# Editing a minibinder against a MaoC-like domain

A methionine on one of the target's helices sits at the heart of this site, where side chains from the binder's strands and helix converge. The target is a MaoC-like domain-containing protein from Bacillaceae, and the binder has 88 residues.

Target sequence: MDKNLEGFFPKTFVILITNKMVENYANVSHDWNPIHLSIEAAKQAGYPQKVVHGMLSMAISSRLVSPLLGQSWMIQFHQIKLIAPLYVDDLLIITGSLVDHYELKIHGENQHRQVVIKGRLSLRQRV

Starting binder: DDDEYEITIRQDEDDPDVFEVTFTGPKADYLEEKVEIFVKLYLKEVYGDDNVELDVKLIESEEEEDDDDDDDKKKRTEKFRIRRLRRQ

Folding the sequences together gives this model.
């Protein structure tokens, strides 16, 4: 039974956001906004490339705690601020750090050290 | 910068089948159907919950307003209550 999260954080992981991941997320989420799927639409909206869905980035950030979830831990709340766009073919670099006994600060950057997400995640201990 | 979009999911402290989802950002319109799909995918990704049925209700929709009724600096917060339904 884990009452102490210090051994698990800070934790950093890196994931390449491919076009296929974004297309698949669009299809399963039914979020087909053209800025995610068409370079022309993205450029008309002022972006240099297709934009990754913010909700995909939020879901990916849960991987900071995925190994802990189940018998001992559950997510009490998960908050993500989308600070700047993340684009297809970017690397998403996510760090989770403890800021309290059961609360993490989430920090996400792209490969150019630009902040794309910030957030918080609180765990609740079962039993 | 205050232009960011914020998403919060919080599990109810007393009922593990109840969640509150909050979206805050500039004039985003969220339909209950899209929120339902997002929450289903989130629960599958996070907890491995497949084939969940959800009841989704918009419970609060607020705009940040200044007292002079201008439309500049508008942020909209929409809150949904989600209940995971029992299967047959």
């Amino acid at each position: 039974m884990d009452k102490n999260l210090e051994g698990f954080f800070p934790k950093t992981f890196v994931i390449l956001i491919t076009n296929k991941m974004v297309e698949n997320y669009a299809n399963v989420s039914h979020d087909w906004n053209p800025i995610h799927l068409s370079i022309e639409a993205a450029k008309q909206a002022g972006y240099p490339q297709k934009v990754v869905h913010g909700m995909l980035s939020m879901a990916i950030s849960s991987r900071l705690v995925s190994p802990l979830l189940g018998q001992s831990w559950m997510i009490q709340f998960h908050q993500i601020k989308l600070i700047a766009p993340l684009y297809v073919d970017d690397l998403l670099i996510i760090t989770g750090s403890l800021v309290d006994h059961y609360e993490l600060k989430i920090h996400g950057e792209n490969q150019h050290r630009q902040v794309v997400i910030k957030g918080r995640l609180s765990l609740r201990q079962r039993v | 910068d205050d232009d960011e979009y914020e998403i919060t999911i919080r599990q109810d402290e007393d009922d593990p089948d109840v969640f509150e989802v909050t979206f805050t950002g500039p004039k985003a319109d969220y339909l209950e159907e899209k929120v339902e799909i997002f929450v289903k995918l989130y629960l599958k990704e996070v907890y491995g919950d497949d084939n969940v049925e959800l009841d989704v209700k918009l419970i609060e929709s607020e705009e940040e307003e200044d007292d002079d009724d201008d439309d500049d600096k508008k942020k909209r917060t929409e809150k949904f209550r989600i209940r995971r339904l029992r299967r047959q």

That methionine is target M55, initially touched by binder I7, F23 and F38. The binder's first strand pairs through its backbone with target Q76 to L82, while its helix lies against target Y25 to H30 and A59 to R63. All structures and effects here are predicted, and none rests on a binding measurement. Each step edits the best design so far, called the parent.

## T8Q + E13W

Versus the parent, the T8Q + E13W variant is predicted to be about as good a binder. On the first strand, Q8 keeps the threonine's contact with target Q79 and also reaches F77. In the following loop, W13 adds packing on target Q76 and R124 and retains the backbone hydrogen bond to R124. The extra contact brings no evident gain, and the parent stays.

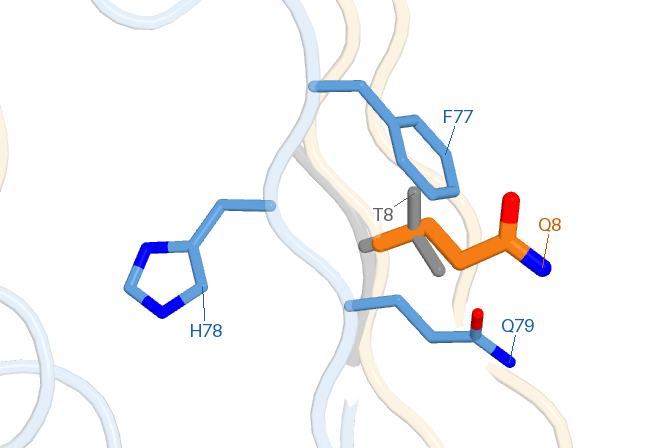
T8Q near target F77, H78 and Q79, with the old side chain in gray, the new one in orange and target residues in blue. In every panel, a dashed line is a polar contact in that particular model; some don't hold up in repeat predictions, and the text doesn't count them.

## K34I

Where K34I is made, predicted affinity falls sharply. The helix residue K34 has no steady target contact in the parent, yet the variant cannot be placed on the target with confidence. The contacts do not explain this, though the position may need a polar side chain. The edit is dropped.

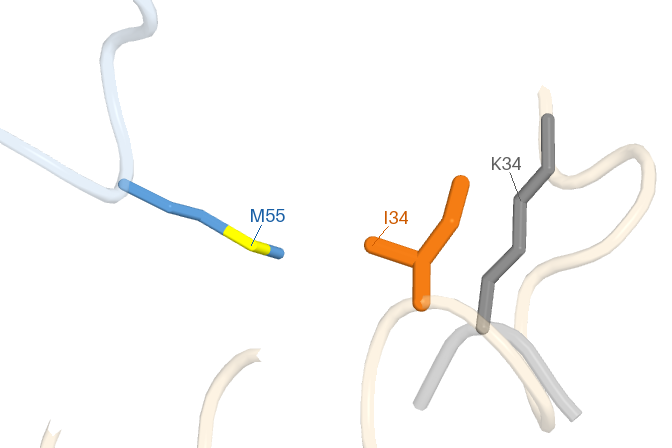
K34I with target M55.

## I37G

With I37G, the binder is expected to bind much as before. I37, in the helix, rests on target S29 and H30, whereas glycine only grazes V28 and S29. Nearby, binder K34 gains contact with target D31, and binder L41 trades target V28 and S29 for A59. The isoleucine's packing appears dispensable, but the parent is retained.

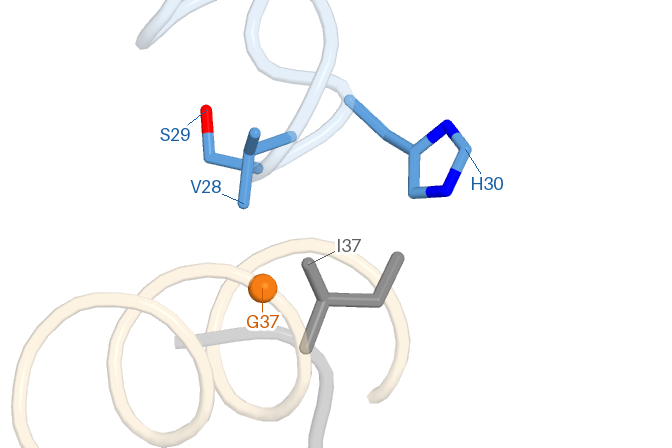
I37G beside target V28, S29 and H30.

## E13S

Relative to the parent, E13S makes the modelled interaction neither clearly stronger nor weaker. Serine makes the same backbone hydrogen bond to target R124 as glutamate, suggesting that the negative charge contributes little. The parent is unchanged.

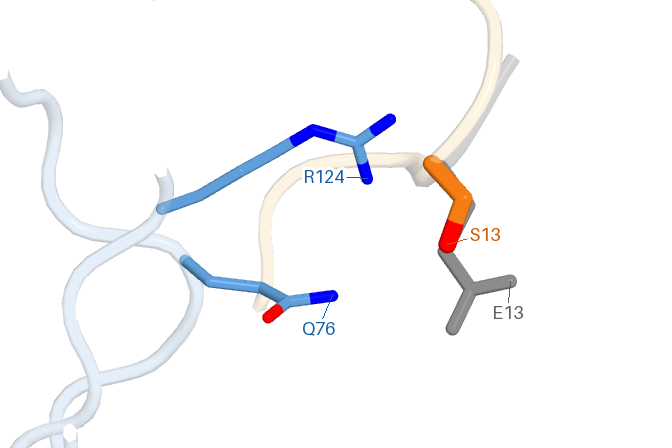
E13S near target Q76 and R124.

## Y5P + E6V

The Y5P + E6V variant is predicted to be a stronger binder than the parent. Just ahead of the first strand, P5 preserves the tyrosine's packing and backbone hydrogen bond with target L82. V6 still lies against target Q79 and K81 but gives up the glutamate's hydrogen bond to Q79. Binder T8 now bonds to that glutamine, and binder E4 forms a salt bridge with target K81.

Proline restricts the backbone and valine favors strands, so the pair may hold this segment ready for pairing. Their separate contributions are unknown, and both are carried forward.

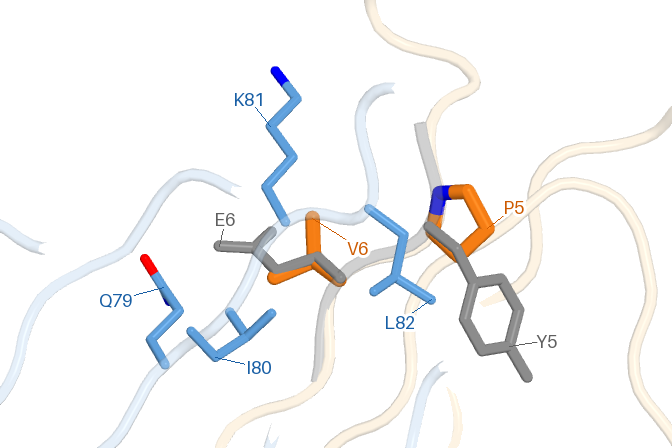
Y5P + E6V along target Q79, I80, K81 and L82.

## T8N + I9T + F38M + Y42N

When T8N + I9T + F38M + Y42N is introduced, computed affinity drops steeply, and no reliable bound arrangement emerges. In the parent, strand residues T8 and I9 contact target F77, Q79 and M58, while helix residues F38 and Y42 meet target M55 and H78. The edits remove both aromatic rings and make position 9 polar, plausibly eroding the hydrophobic center of the interface. No single edit can be blamed, and none is kept.

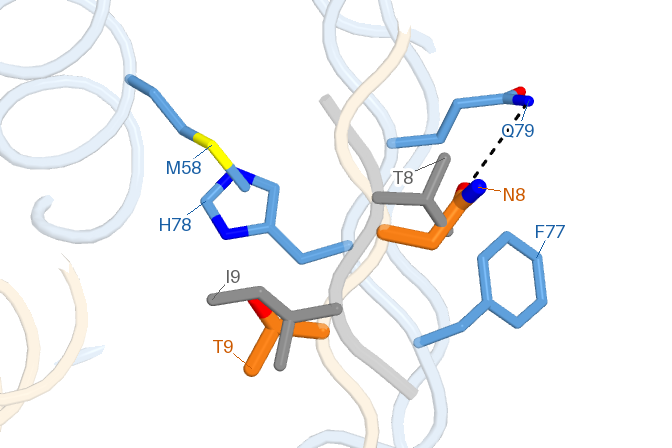
T8N + I9T with target M58, F77, H78 and Q79.

## E13D

With E13D, the binder is predicted to hold the target about as avidly as before. The shorter aspartate adds a hydrogen bond to target Q76 and keeps the backbone bond to R124. A polar bond in a loop may do little more than replace one to water. The parent stands.

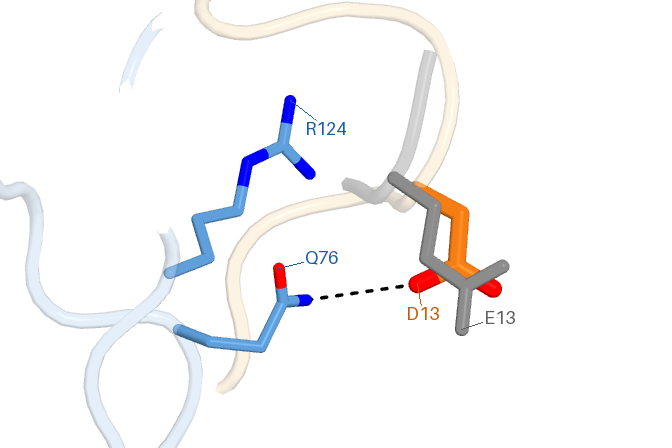
E13D beside target Q76 and R124.

## V46A

Relative to the parent, V46A strengthens the predicted interaction. V46, late in the helix, presses on target I75; alanine gives up that contact and makes a backbone hydrogen bond to target S62. Elsewhere, binder E33 gains a hydrogen bond to target H30, and binder Q11 touches target M74. Alanine suits a helix better than valine does, and its smaller size may let the helix settle against the target. V46A joins the parent.

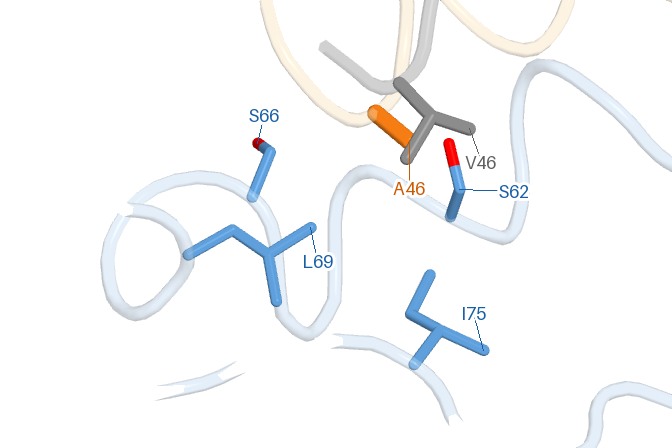
V46A among target S62, S66, L69 and I75.

## V6A + T8V + I37L + A46K

Versus the parent, V6A + T8V + I37L + A46K is predicted to be a far weaker binder. On the strand, A6 loses contact with target Q79, and V8 lacks the hydroxyl that bonded to it. In the helix, L37 shifts from target V28 toward H30, while K46 reaches target L69 and I75 but forfeits the bond to S62. Losses at Q79 and renewed bulk at binder position 46 are both plausible causes. The set is discarded.

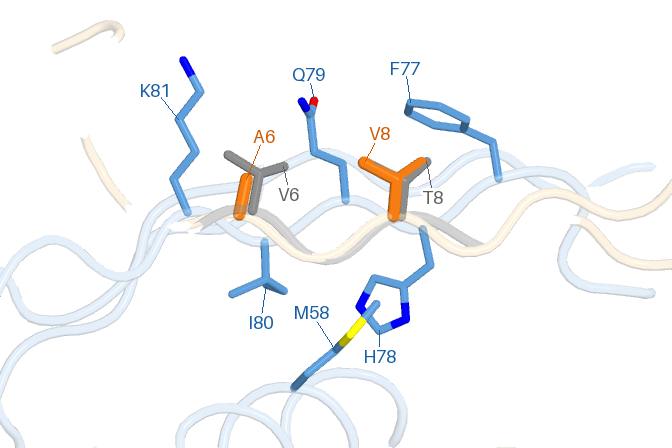
V6A + T8V with target M58 and the strand from F77 to K81.

## E4F + I37F + L41I + Y47F

Where E4F + I37F + L41I + Y47F is made, predicted affinity is roughly preserved. F4, in the opening loop, covers target K81 to I83 without the glutamate's salt bridge. In the helix, F37 meets target S29 and H30, and I41 keeps target Y25 while exchanging L56 and A59 for V28 and S29. F47 loses the tyrosine's hydrogen bond to the target I75 backbone, but binder Q11 shifts its bonding from target Q76 to I75. These changes may offset one another, and the parent remains.

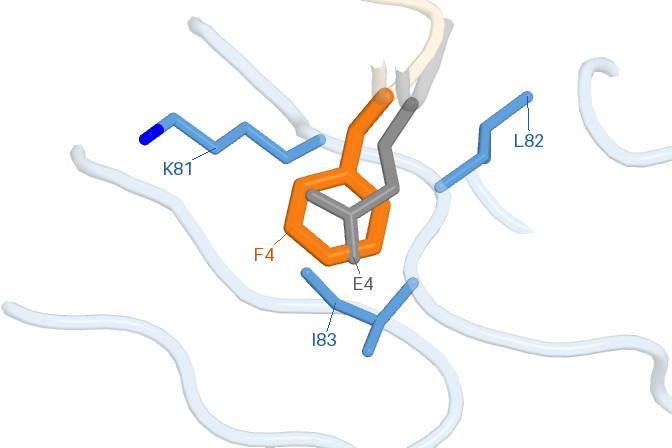
E4F against target K81, L82 and I83.

## Q11L + I37G + L41K + D68H

With Q11L + I37G + L41K + D68H, the binder is expected to bind more avidly. L11, on the first strand, keeps the glutamine's backbone bonds to target Q76 and extends its packing from M74 and Q76 to R124. G37 only brushes target V28 and S29, and K41 retains target Y25 while releasing L56 and A59. Loop position 68 has no steady target contact before or after. Binder P16 now touches target M74, and binder E33 and K34 lean on target H30.

Leucine suits the methionine and the aliphatic stem of the arginine, which may contribute. Only I37G has been tried alone, with little effect on an earlier parent, so the gain cannot be assigned. All four edits are carried forward.

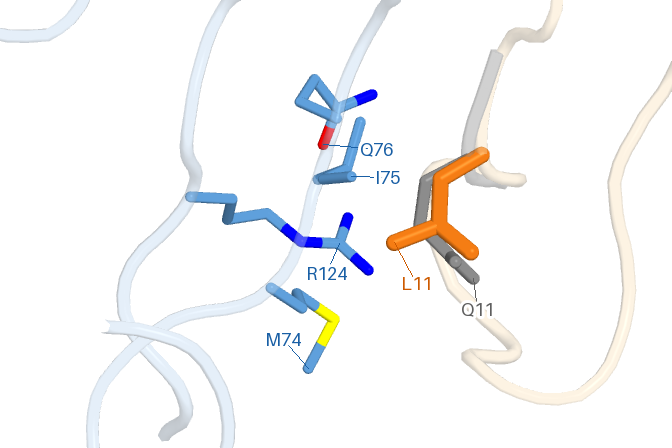
Q11L with target M74, I75, Q76 and R124.

## P16D

P16D leaves the modelled interaction about as strong as the parent's. Aspartate keeps this loop's contact with target M74 and adds salt bridges to R124 and R126. The cost of shedding water, or of losing proline's rigidity, may cancel the attraction. The edit is not adopted.

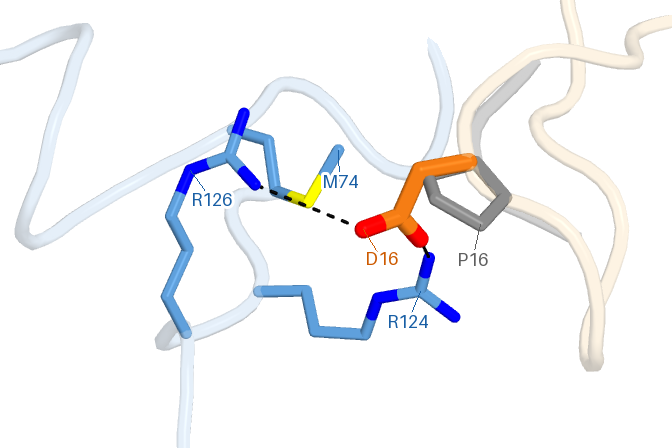
P16D near target M74, R124 and R126.

## T8V + I9S + F38Y + A46M

Compared with the parent, T8V + I9S + F38Y + A46M is predicted to be the weaker binder. V8 again loses the hydrogen bond to target Q79. S9 still pairs with the target H78 backbone, but neither it nor Y38 maintains the packing on target M58. M46 contacts target L69 and I75 in place of the bond to S62. Uncovering M58 is one likely cost, although the changes at binder positions 8 and 46 also echo an earlier unfavorable set. The parent is kept.

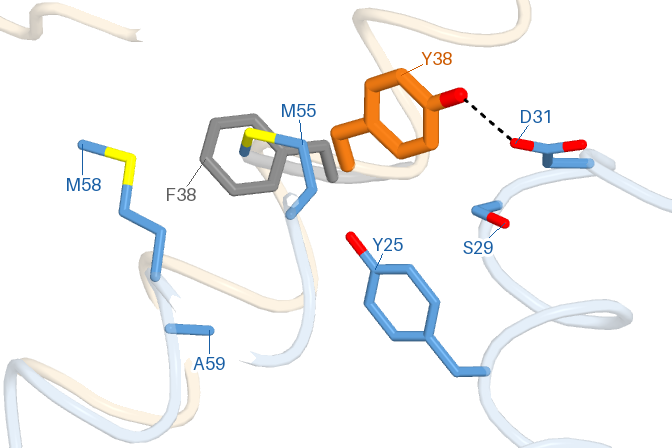
F38Y with target Y25, S29, D31, M55, M58 and A59.

## I7V + E13Q

Under I7V + E13Q, computed affinity holds about level. Valine, like isoleucine a branched strand former, still reaches target M55 and M58 and pairs with the I80 backbone. Q13 retains the backbone bond to target R124. With these contacts conserved, little changes, and the parent stays.

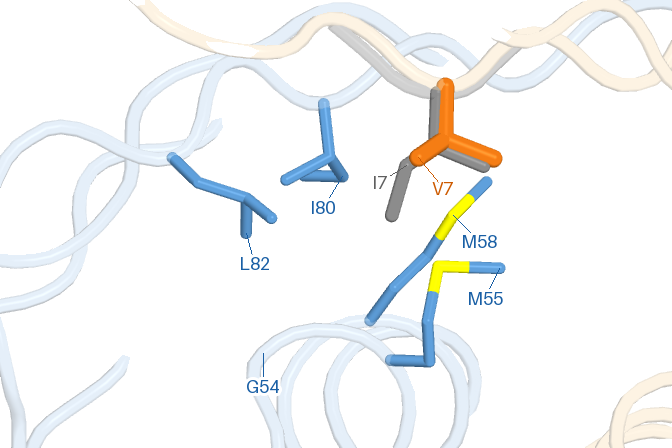
I7V near target G54, M55, M58, I80 and L82.

## E4F + K34H

With E4F + K34H, predicted binding is much the same. F4 adds target L82 to the glutamate's contacts with K81 and I83. H34 lies against target H30 and D31, as the lysine now does, and adds a hydrogen bond to the H30 backbone. This fits a preference for polar residues at binder position 34, although isoleucine was tried on a different parent. Neither edit is retained.

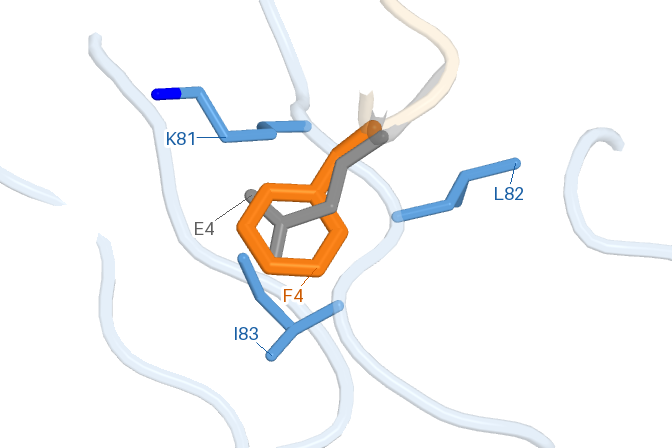
E4F beside target K81, L82 and I83.

## E4A

Relative to the parent, E4A neither strengthens nor weakens the predicted interaction appreciably. Alanine keeps contact with target K81 but no longer reaches I83, suggesting that packing at this edge matters little. The parent is unchanged.

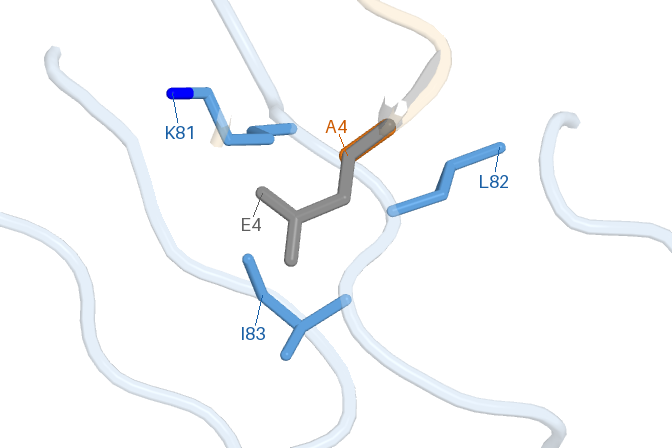
E4A with target K81, L82 and I83.

## L11G + G37A + Y42R + E45Y

The L11G + G37A + Y42R + E45Y variant is expected to bind more weakly than the parent. G11 preserves the backbone bonds to target Q76 but loses the leucine's packing, while A37 gains a firmer touch on target S29. R42 still hydrogen-bonds to target H78 but lacks the tyrosine's contacts with S62 and I75. Y45 lies on target A59, I60 and R63 without the glutamate's salt bridge to R63. Lost packing and lost charge pairing could each contribute, and the set is dropped.

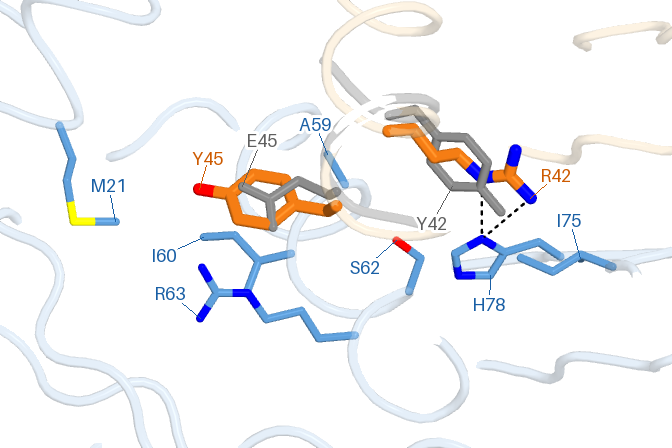
Y42R + E45Y with target A59, I60, S62, R63, I75 and H78.

## E4Q + E13L

Where E4Q + E13L is made, modelled affinity is largely preserved. Q4 touches target K81 and I83 just as glutamate does, and L13 keeps the backbone bond to target R124. Neither loop position appears to need its charge, and the parent stands.

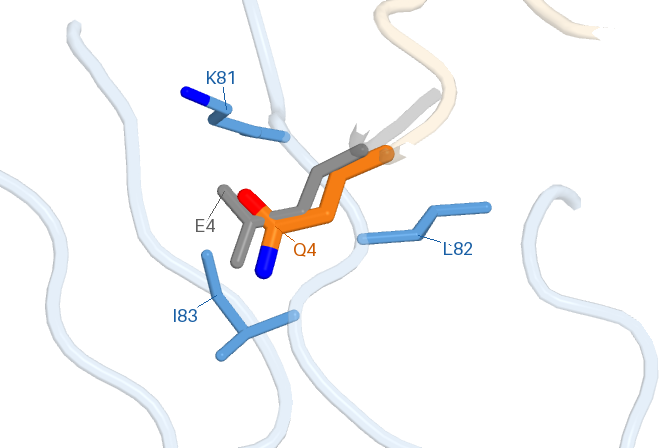
E4Q near target K81, L82 and I83.

## What the predictions favor

The best design carries Y5P + E6V + Q11L + I37G + L41K + V46A + D68H. It is predicted to bind far better than the starting design, with a confidently modelled interface.

Final binder: DDDEPVITIRLDEDDPDVFEVTFTGPKADYLEEKVEGFVKKYLKEAYGDDNVELDVKLIESEEEEDDHDDDDKKKRTEKFRIRRLRRQ

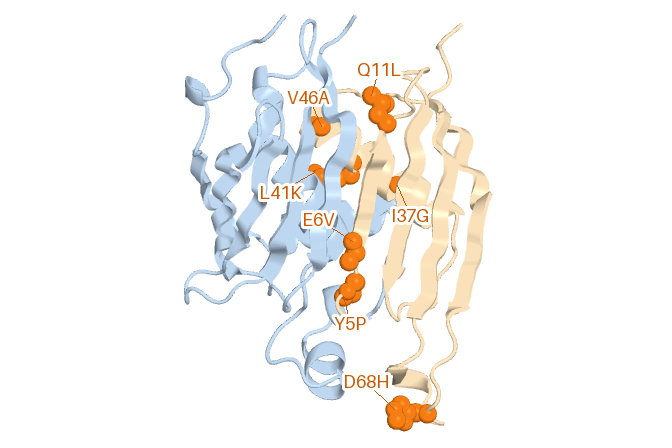
The final complex, with the target in pale blue, the binder in pale orange and side chains that differ from the start as orange spheres.

The predictions favor a binder strand paired with target Q76 to L82, with hydrophobic side chains at binder positions 7, 9 and 38 covering target M55 and M58. Along that strand, the favored arrangement has P5 and V6 at its start, T8 bonding to target Q79, and L11 against target M74 and R124. On the helix, it has Y42 at target H78, E45 opposite target R63, and a small residue at position 46 near target S62. Of these preferences, only alanine at 46 rests on an isolated edit.

Binder positions 4, 13 and 37 accept varied side chains, and added contacts at 4, 13 or 16 bring no clear predicted gain. The predictions argue against isoleucine at position 34 and, less directly, against polar residues at 9, loss of the hydroxyl at 8, replacement of the tyrosine at 42 and bulk at 46.